Side-chain changes in a minibinder against an SRPBCC family protein

The target is an SRPBCC family protein from a Candidatus Rokubacteria bacterium: MPPLSHCVTAECAVPARRAYAFLADGLEVGRWALGSFAASKVGRNLFRGRSLFDGTDVLYRPVGDAARLIVDYHVGTKPQALAPRVMARVVPGEATGRDKGSCLVTLVAWRDASMSEARWERLVACHEVEIRLVQALLAEGKGP

The starting design is an 85-residue minibinder: DDEDRIDDVIDRLRQRVEDFMDEHGDDFSDDDLERVEFLYEKLGRIFEFFRDNRDVIRRILSLVKSLFRQFFQALKERFEQRRED

The two are predicted to dock like this:
């Protein structure tokens, strides 16, 4: 089973645009992404986090498209060599027969060709945990 | 019935981490401990939010066991590399 990608989806109890804004915010990424803990802003729409597992720096740039509710995360170790290996997609709840106050969030990762099987399996497990963090954190941020 | 309470499962996970730290305690750096604490905090948020959803909790626990195994394997490799320096 040579997977080239992984997708995980969950329903979030907030409107789609709120979920998009949360996912597009580079500092908020540090609250849910296990590979980018202790996030800080290090440039124009450029953020640094640390990998939970080896402590190495990871750089990322969340490239959002608010009209399509998509965030492409360009990730890497050097600002000039970031690649779009992770994406978040938000679908309004009403678009799939659900409540207008809800949405679906999908996290997608594409496997880098150099990534070992063990590293890929770890990324998959992280996304499965992270989607639950996203659900929980969005619910905490619900406003009036 | 035989289903564990969420608090009991969290306590077992803590015990597994404590056992590993007892075995390798002098090799842990402050950064290693900070990363463990970060993971505990985020898992706590998940467990509290999903406390009434046993299917989600059981799936998360299975995934976390795998992630901790990989985390500690990476630490062991780094500890061995330090000793060779």
């Amino acid at each position: 089973m040579p997977p080239l990608s992984h997708c995980v989806t969950a329903e979030c109890a907030v409107p789609a645009r709120r979920a998009y804004a949360f996912l597009a915010d580079g500092l908020e990424v540090g609250r849910w992404a296990l590979g980018s803990f202790a996030a800080s802003k290090v440039g124009r729409n450029l953020f640094r986090g640390r990998s939970l597992f080896d402590g190495t720096d990871v750089l990322y740039r969340p490239v959002g498209d608010a009209a399509r509710l998509i965030v492409d995360y360009h990730v890497g170790t050097k600002p000039q060599a970031l690649a779009p290996r992770v994406m978040a997609r938000v679908v309004p709840g009403e678009a799939t027969g659900r409540d207008k106050g809800s949405c679906l969030v999908t996290l997608v990762a594409w496997r880098d060709a150099s990534m070992s099987e063990a590293r890929w399996e770890r990324l998959v497990a992280c996304h499965e945990v992270e989607i639950r963090l996203v659900q929980a954190l969005l619910a905490e941020g619900k406003g009036p | 019935d035989d289903e564990d309470r969420i608090d009991d499962v969290i306590d077992r996970l803590r015990q597994r981490v404590e056992d590993f730290m007892d075995e390798h305690g002098d090799d842990f750096s402050d950064d290693d401990l900070e990363r463990v604490e970060f993971l505990y905090e985020k898992l706590g948020r998940i467990f509290e939010f999903f406390r009434d959803n046993r299917d989600v909790i059981r799936r998360i626990l299975s995934l976390v066991k795998s992630l901790f195994r990989q985390f500690f394997q990476a630490l062991k490799e780094r500890f061995e590399q330090r000793r060779e320096d």

The site combines a target helix, from E121 to E140, with neighboring loops. Along the helix, the largely nonpolar A125, C126, V129 and L133 lie among the charged R122, E128 and R132. The target's loops offer hydrophobic L34, F37, L52 and F53, with R31 and R50 nearby. The binder meets this surface with helices 2 and 3.

All structures and outcomes here come from computation, not measurement. Each candidate changes the binder and is compared with its parent, the best design up to that point.

The first candidate makes F50E in helix 2 and L63D in helix 3. Binder F50 rests against target R132 and Q135, and L63 against target A125, E128 and V129. Predicted binding is essentially unchanged, so the starting design remains the parent. E50 only grazes the old partners, while D63 gives up target V129 and sits near the like-charged E128. Apparently neither hydrophobic side chain is essential, although opposing effects could be canceling.

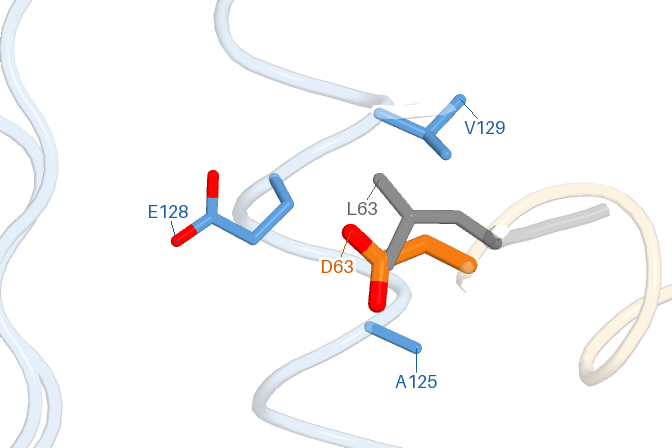
L63D beside target A125, E128 and V129, with the old side chain gray, the new one orange and target residues blue. Dashes in these pictures mark polar contacts in a single prediction; the text counts only contacts that most of the models share.

The next candidate changes helix 2 with K42M and F49H. Binder K42 touches target R31 and L133 and hydrogen-bonds to the R31 backbone, while F49 covers target Q135, A136 and A139. The pair is predicted to bind more tightly and becomes the parent. M42 settles among target L34, V129 and L133, and H49 keeps only target A136. Methionine plausibly suits this greasy patch better than a charged lysine, though the histidine may contribute too.

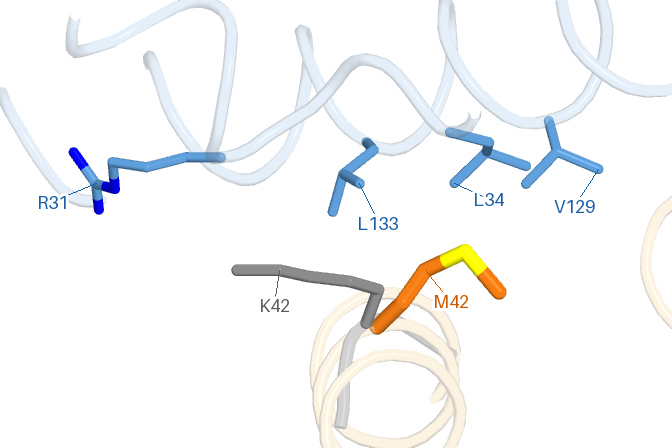
K42M with target R31, L34, V129 and L133.

I46Q and F71Y alter an isoleucine that meets target L133 and a phenylalanine that meets target L52 and F53. Predicted binding is greatly reduced, and the parent stays. The candidate cannot be placed reliably, so its contacts are unknown. Both changes bring polar groups toward hydrophobic surface, where they might lose water without gaining a hydrogen-bond partner.

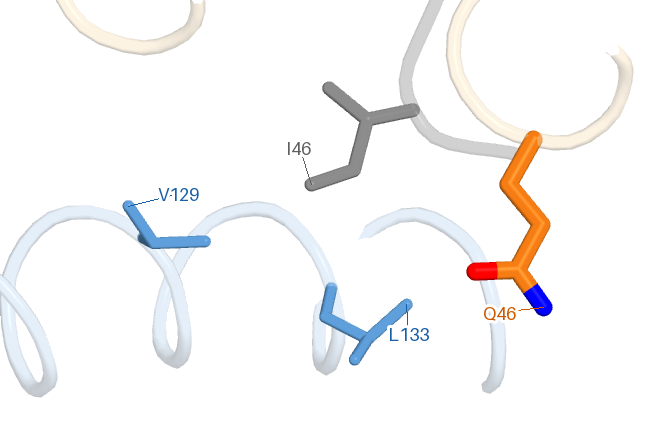
I46Q, overlaid on the parent's pose, with target V129 and L133.

Another candidate combines R35M, F38W, R59K and L63E. Binder R35 lies along target F37, L52, D54 and G55, hydrogen-bonding to the backbone of L52 and F53. Binder F38 contacts target R31, L34 and F37, R59 grazes target E128, and L63 meets target A125, E128 and V129. This set comes out far behind in the prediction. W38 adds target W32 and L52, and K59 forms a salt bridge with target E128, but M35 loses the backbone hydrogen bonds and E63 loses target V129. Those losses may outweigh the gains.

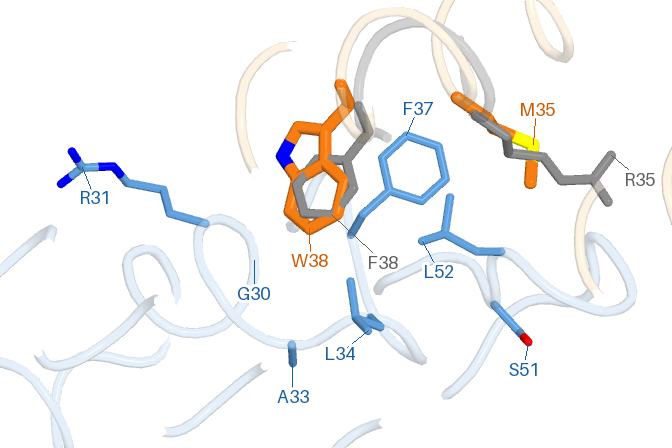
F38W and R35M with target residues including R31, L34, F37 and L52.

L63K and L67N replace neighboring leucines on the face of helix 3. The former touches target A125, E128 and V129, the latter target F53, A125 and C126. The candidate is predicted to bind much more weakly, with no dependable arrangement on the target. Making both positions polar probably removes too much of the helix's hydrophobic face.

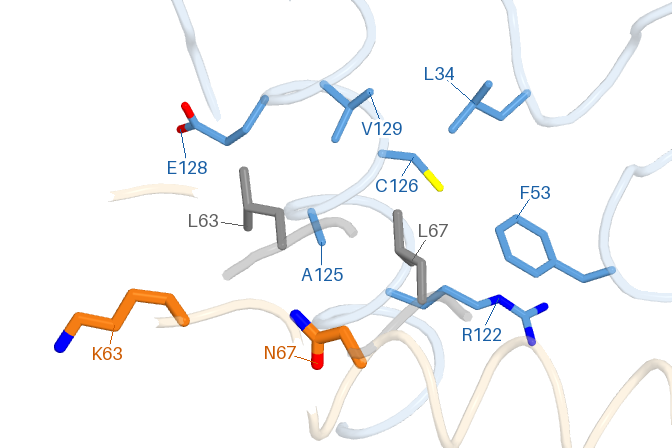
L67N and L63K, overlaid on the parent's pose, near target F53, A125, C126, E128 and V129.

F50W and F71W enlarge the binder's rings against target R132 and Q135 and against target L52 and F53, respectively. The combination is computed to be unfavorable. W50 keeps its partners, but W71 hardly reaches its own, and binder L67 loses target A125 and C126. The larger ring at 71 may disturb how helix 3 sits.

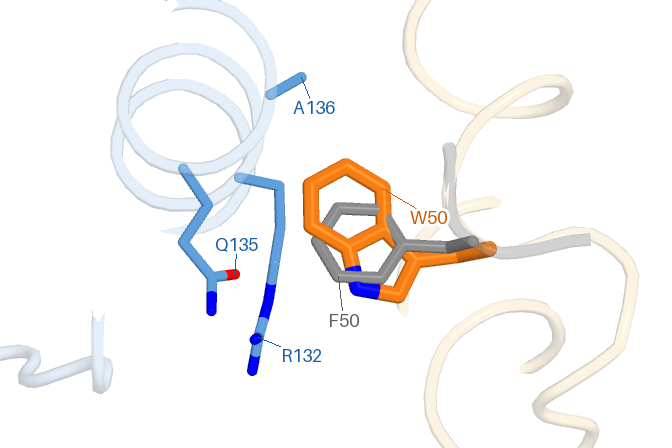
F50W with target R132, Q135 and A136.

L63H and S66F both fall in helix 3, where L63 contacts target A125, E128 and V129 and S66 has no consistent partner. Predicted binding is improved, and both changes are carried forward. H63 retains target A125 and E128, while F66 reaches target E121, R122 and A125. Binder L67 picks up target V129 as I60 loses it, and binder Q70 gains target F53. The new phenyl ring probably extends the interface, though this pair cannot separate its effect from the histidine's.

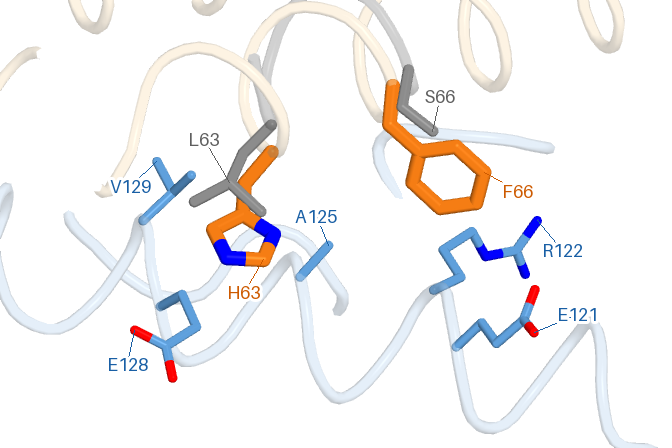
L63H and S66F with target E121, R122, A125, E128 and V129.

On this parent come M42W, I46M, H49G and F71Y. Binder M42 touches target L34, V129 and L133, I46 target L133, H49 target A136, and F71 target L52 and F53. The candidate comes out behind in the prediction. W42 and Y71 keep the same partners, M46 adds target R132, and G49 loses contact. The contacts explain little, but glycine may loosen helix 2, or the larger aromatics may fit less comfortably.

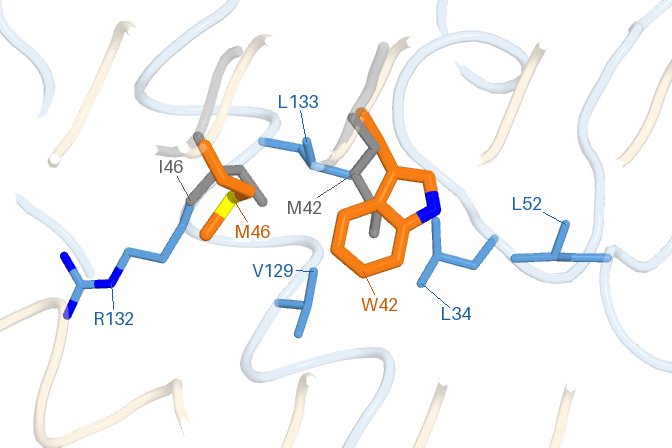
M42W and I46M with target L34, L52, V129, R132 and L133.

R35K, R45K, L67P and F71A span both helices. Binder R35 hydrogen-bonds to the target L52 backbone, and R45 lies along target L133, A136 and L137 while pairing with E140. Binder L67 sits among target F53, A125, C126 and V129, and F71 meets target L52 and F53. Predicted binding is sharply reduced, and no trustworthy complex emerges. Proline is a likely culprit because it interrupts helical hydrogen bonding, but the other changes could share the blame.

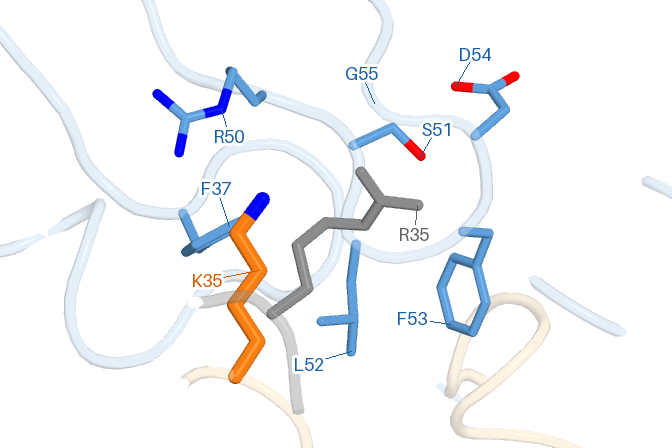
R35K, overlaid on the parent's pose, with target F37 and R50 through G55.

The next set is F38V, R45H, H49S and F71E. Binder F38 lies against target R31, L34 and F37, R45 pairs with target E140, H49 touches target A136, and F71 meets target L52 and F53. The set is computed to be strongly unfavorable, and its placement is uncertain. Shrinking one phenylalanine and turning the other into an acid plausibly leaves the target's hydrophobic loops poorly covered.

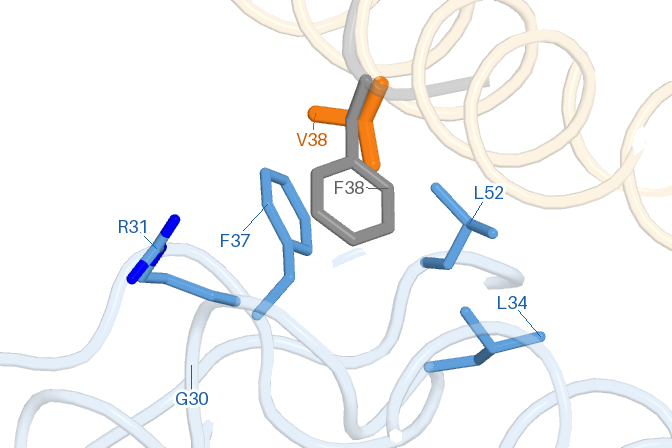
F38V, overlaid on the parent's pose, with target G30, R31, L34, F37 and L52.

E34W, I46R, H63K and L67W arrive together. Binder E34 touches target F37 and forms a salt bridge with target R50, and I46 meets target L133. Binder H63 contacts target A125 and E128, and L67 target F53, A125, C126 and V129. This candidate is predicted to bind far more weakly and has no reliable bound structure. Possible causes include removing the acidic partner of target R50, placing charge beside target L133, and crowding at binder position 67.

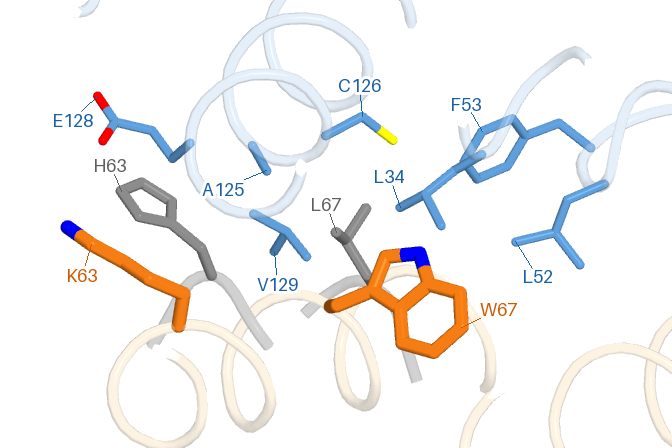
L67W and H63K near target F53, A125, C126, E128 and V129.

L39W and L67W replace the leucine that touches target L52 and the one among target F53, A125, C126 and V129. The pair comes out well behind in the prediction, a large drop. Both tryptophans keep the old partners, and W67 adds target L34. However, binder M42, F66 and Q70 lose target V129, A125 and F53, respectively. The added bulk seems to make room for itself at its neighbors' expense.

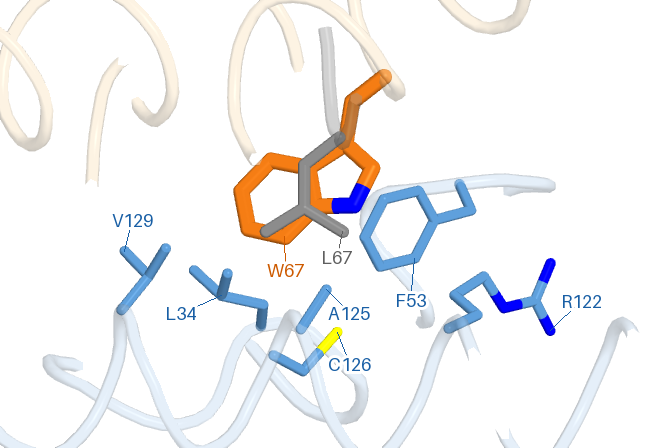
L67W with target L34, F53, R122, A125, C126 and V129.

Another candidate carries D31N, E34S, F38I and V64P. Binder D31 and E34 both form salt bridges with target R50, F38 contacts target R31, L34 and F37, and V64 just brushes target V129. Predicted binding is greatly reduced, with no clear position for the binder. Removing the acids and putting proline inside helix 3 could each be costly, as could losing the ring at 38.

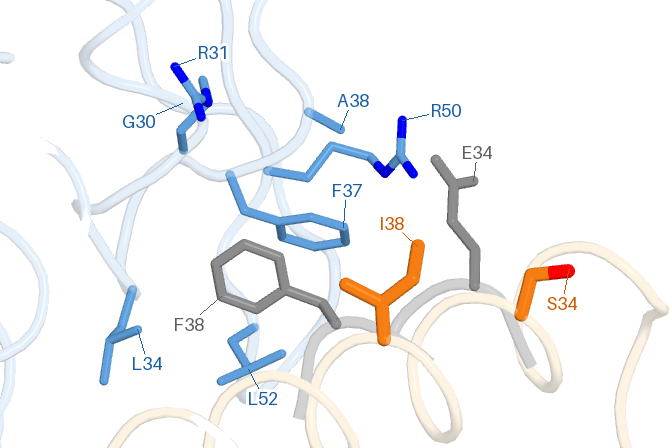
F38I and E34S, overlaid on the parent's pose, near target R31, L34, F37, R50 and L52.

L39M, R59E, F71L and F79I follow. Binder L39 touches target L52, R59 sits near the similarly positive target R132, F71 meets target L52 and F53, and F79 makes no regular contact. The candidate comes out ahead in the prediction and becomes the parent. E59 forms a salt bridge with target R132, although it is also near target E128. M39 keeps target L52, L71 only skims the loop, and I79 stays out of contact. Binder V64 now rests on target V129, and Q70 hydrogen-bonds to target R122. Turning repulsion into attraction at 59 is an appealing explanation, but that change is not tested alone.

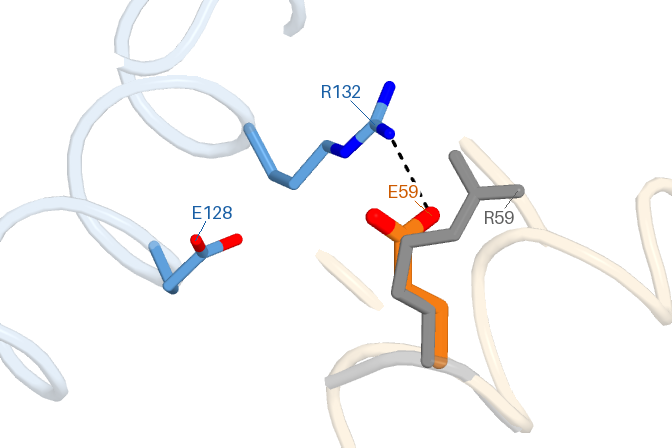
R59E with target E128 and R132.

I57L and I60M change helix 3, where I57 has no regular target partner and I60 leans on target R132. Predicted binding is about the same, and neither change is kept. L57 remains out of contact, while M60 adds target E128 and V129. Touching more residues need not help, perhaps because holding a flexible methionine still has its own cost.

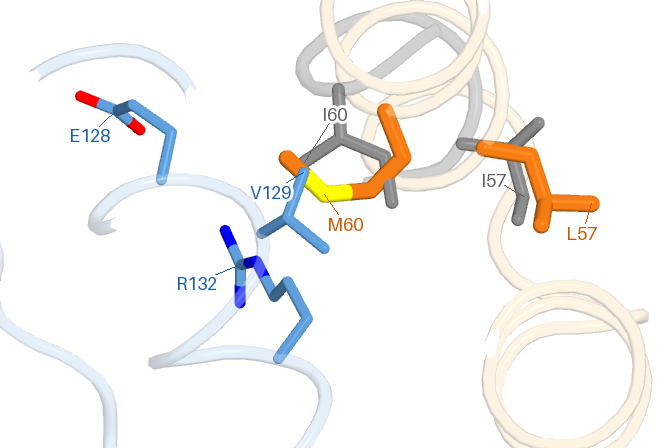
I60M and I57L with target E128, V129 and R132.

S29T alters a binder loop residue with no consistent contact, and is paired with R45I. Binder R45 runs along target L133, A136 and L137 and forms a salt bridge with E140, but is also near the positive target R31. The prediction puts the candidate level with the parent, which stays. T29 finds no partner, and I45 keeps only target L133 and L137. Relief from repulsion may offset the lost salt bridge.

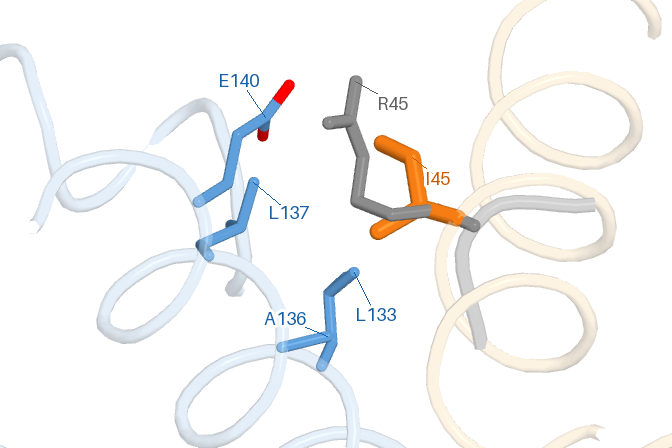
R45I with target L133, A136, L137 and E140.

H63L and Q70W replace the histidine against target A125 and E128 and the glutamine that touches target F53 and hydrogen-bonds to target R122. They are computed to be highly unfavorable. L63 trades target A125 for V129, and W70 still touches target R122 but loses the hydrogen bond and F53. Binder F38 and R45 also lose contacts, suggesting a shift that reaches helix 2.

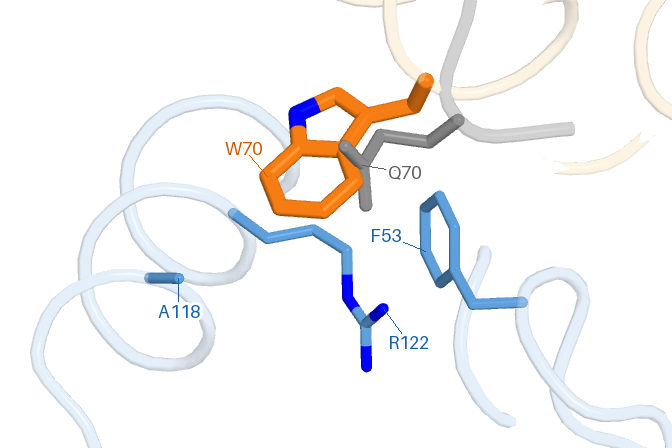
Q70W with target F53, A118 and R122.

R45I is next paired with F50N, replacing the arginine that pairs with target E140 and the ring against target R132 and Q135. Predicted binding is effectively unchanged, so the parent is retained. I45 again meets target L133 and L137, N50 only brushes target Q135, and binder H49 gains contact with that glutamine. Both positions appear fairly tolerant.

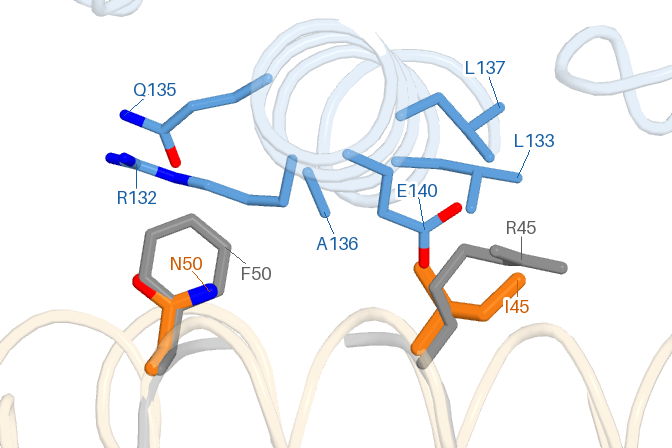
R45I and F50N with target R132, L133, Q135, A136, L137 and E140.

V56I and H63L alter the valine against target R132 and the histidine against target A125 and E128. The candidate is predicted to bind much more weakly. I56 adds target A136, and L63 contacts target A125, C126 and V129, while binder R45 loses close packing with target A136 and E140. These contacts do not readily explain so large a drop. Both candidates that restore L63 fare badly, suggesting that histidine suits this parent better, though each carries a second change.

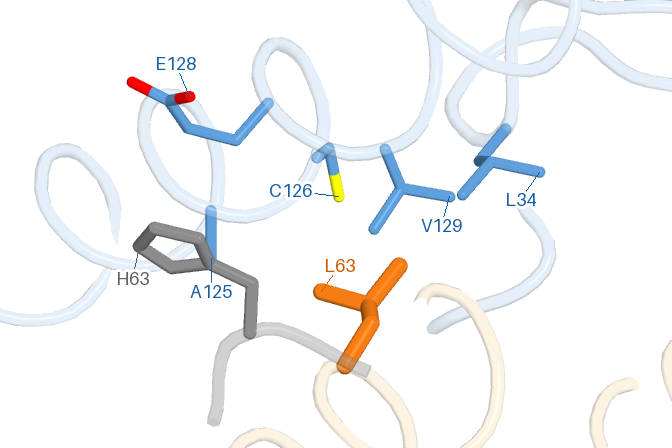
H63L with target L34, A125, C126, E128 and V129.

The best design overall carries L39M, K42M, F49H, R59E, L63H, S66F, F71L and F79I. It is predicted to bind far more tightly than the start, with a confidently modelled interface. Its sequence is: DDEDRIDDVIDRLRQRVEDFMDEHGDDFSDDDLERVEFMYEMLGRIFEHFRDNRDVIREILSHVKFLFRQLFQALKERIEQRRED

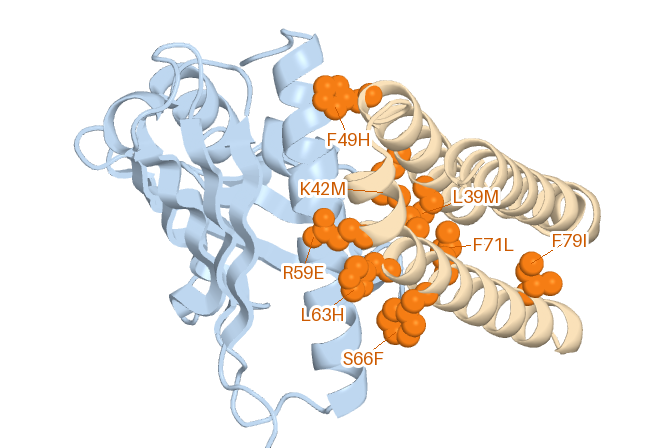
The whole final complex, with the target pale blue, the binder pale orange and side chains that differ from the start as orange spheres.

Against this target, the predictions favor a hydrophobic center of moderately sized side chains: binder M42 against target V129 and L133, I46 against target L133, and L67 among target F53, A125, C126 and V129. Binder F38 and a leucine or methionine at 39 cover the target's hydrophobic loops, while F66, together with H63, extends coverage along the target helix around A125.

Around that center, the favored designs offer matched polar partners: binder D31 and E34 for target R50, R35 for the target L52 backbone, E59 for target R132, and Q70 for target R122. Binder positions 45 and 50 appear more forgiving, and 71 accepts leucine.

The predictions disfavor candidates with proline in helix 3, polar or charged replacements at binder 46 or 67, tryptophan at 67, or a larger or more polar side chain at 71. Because every candidate combines changes, these preferences are inferences from combinations, and any new contact should be weighed against what neighboring residues lose.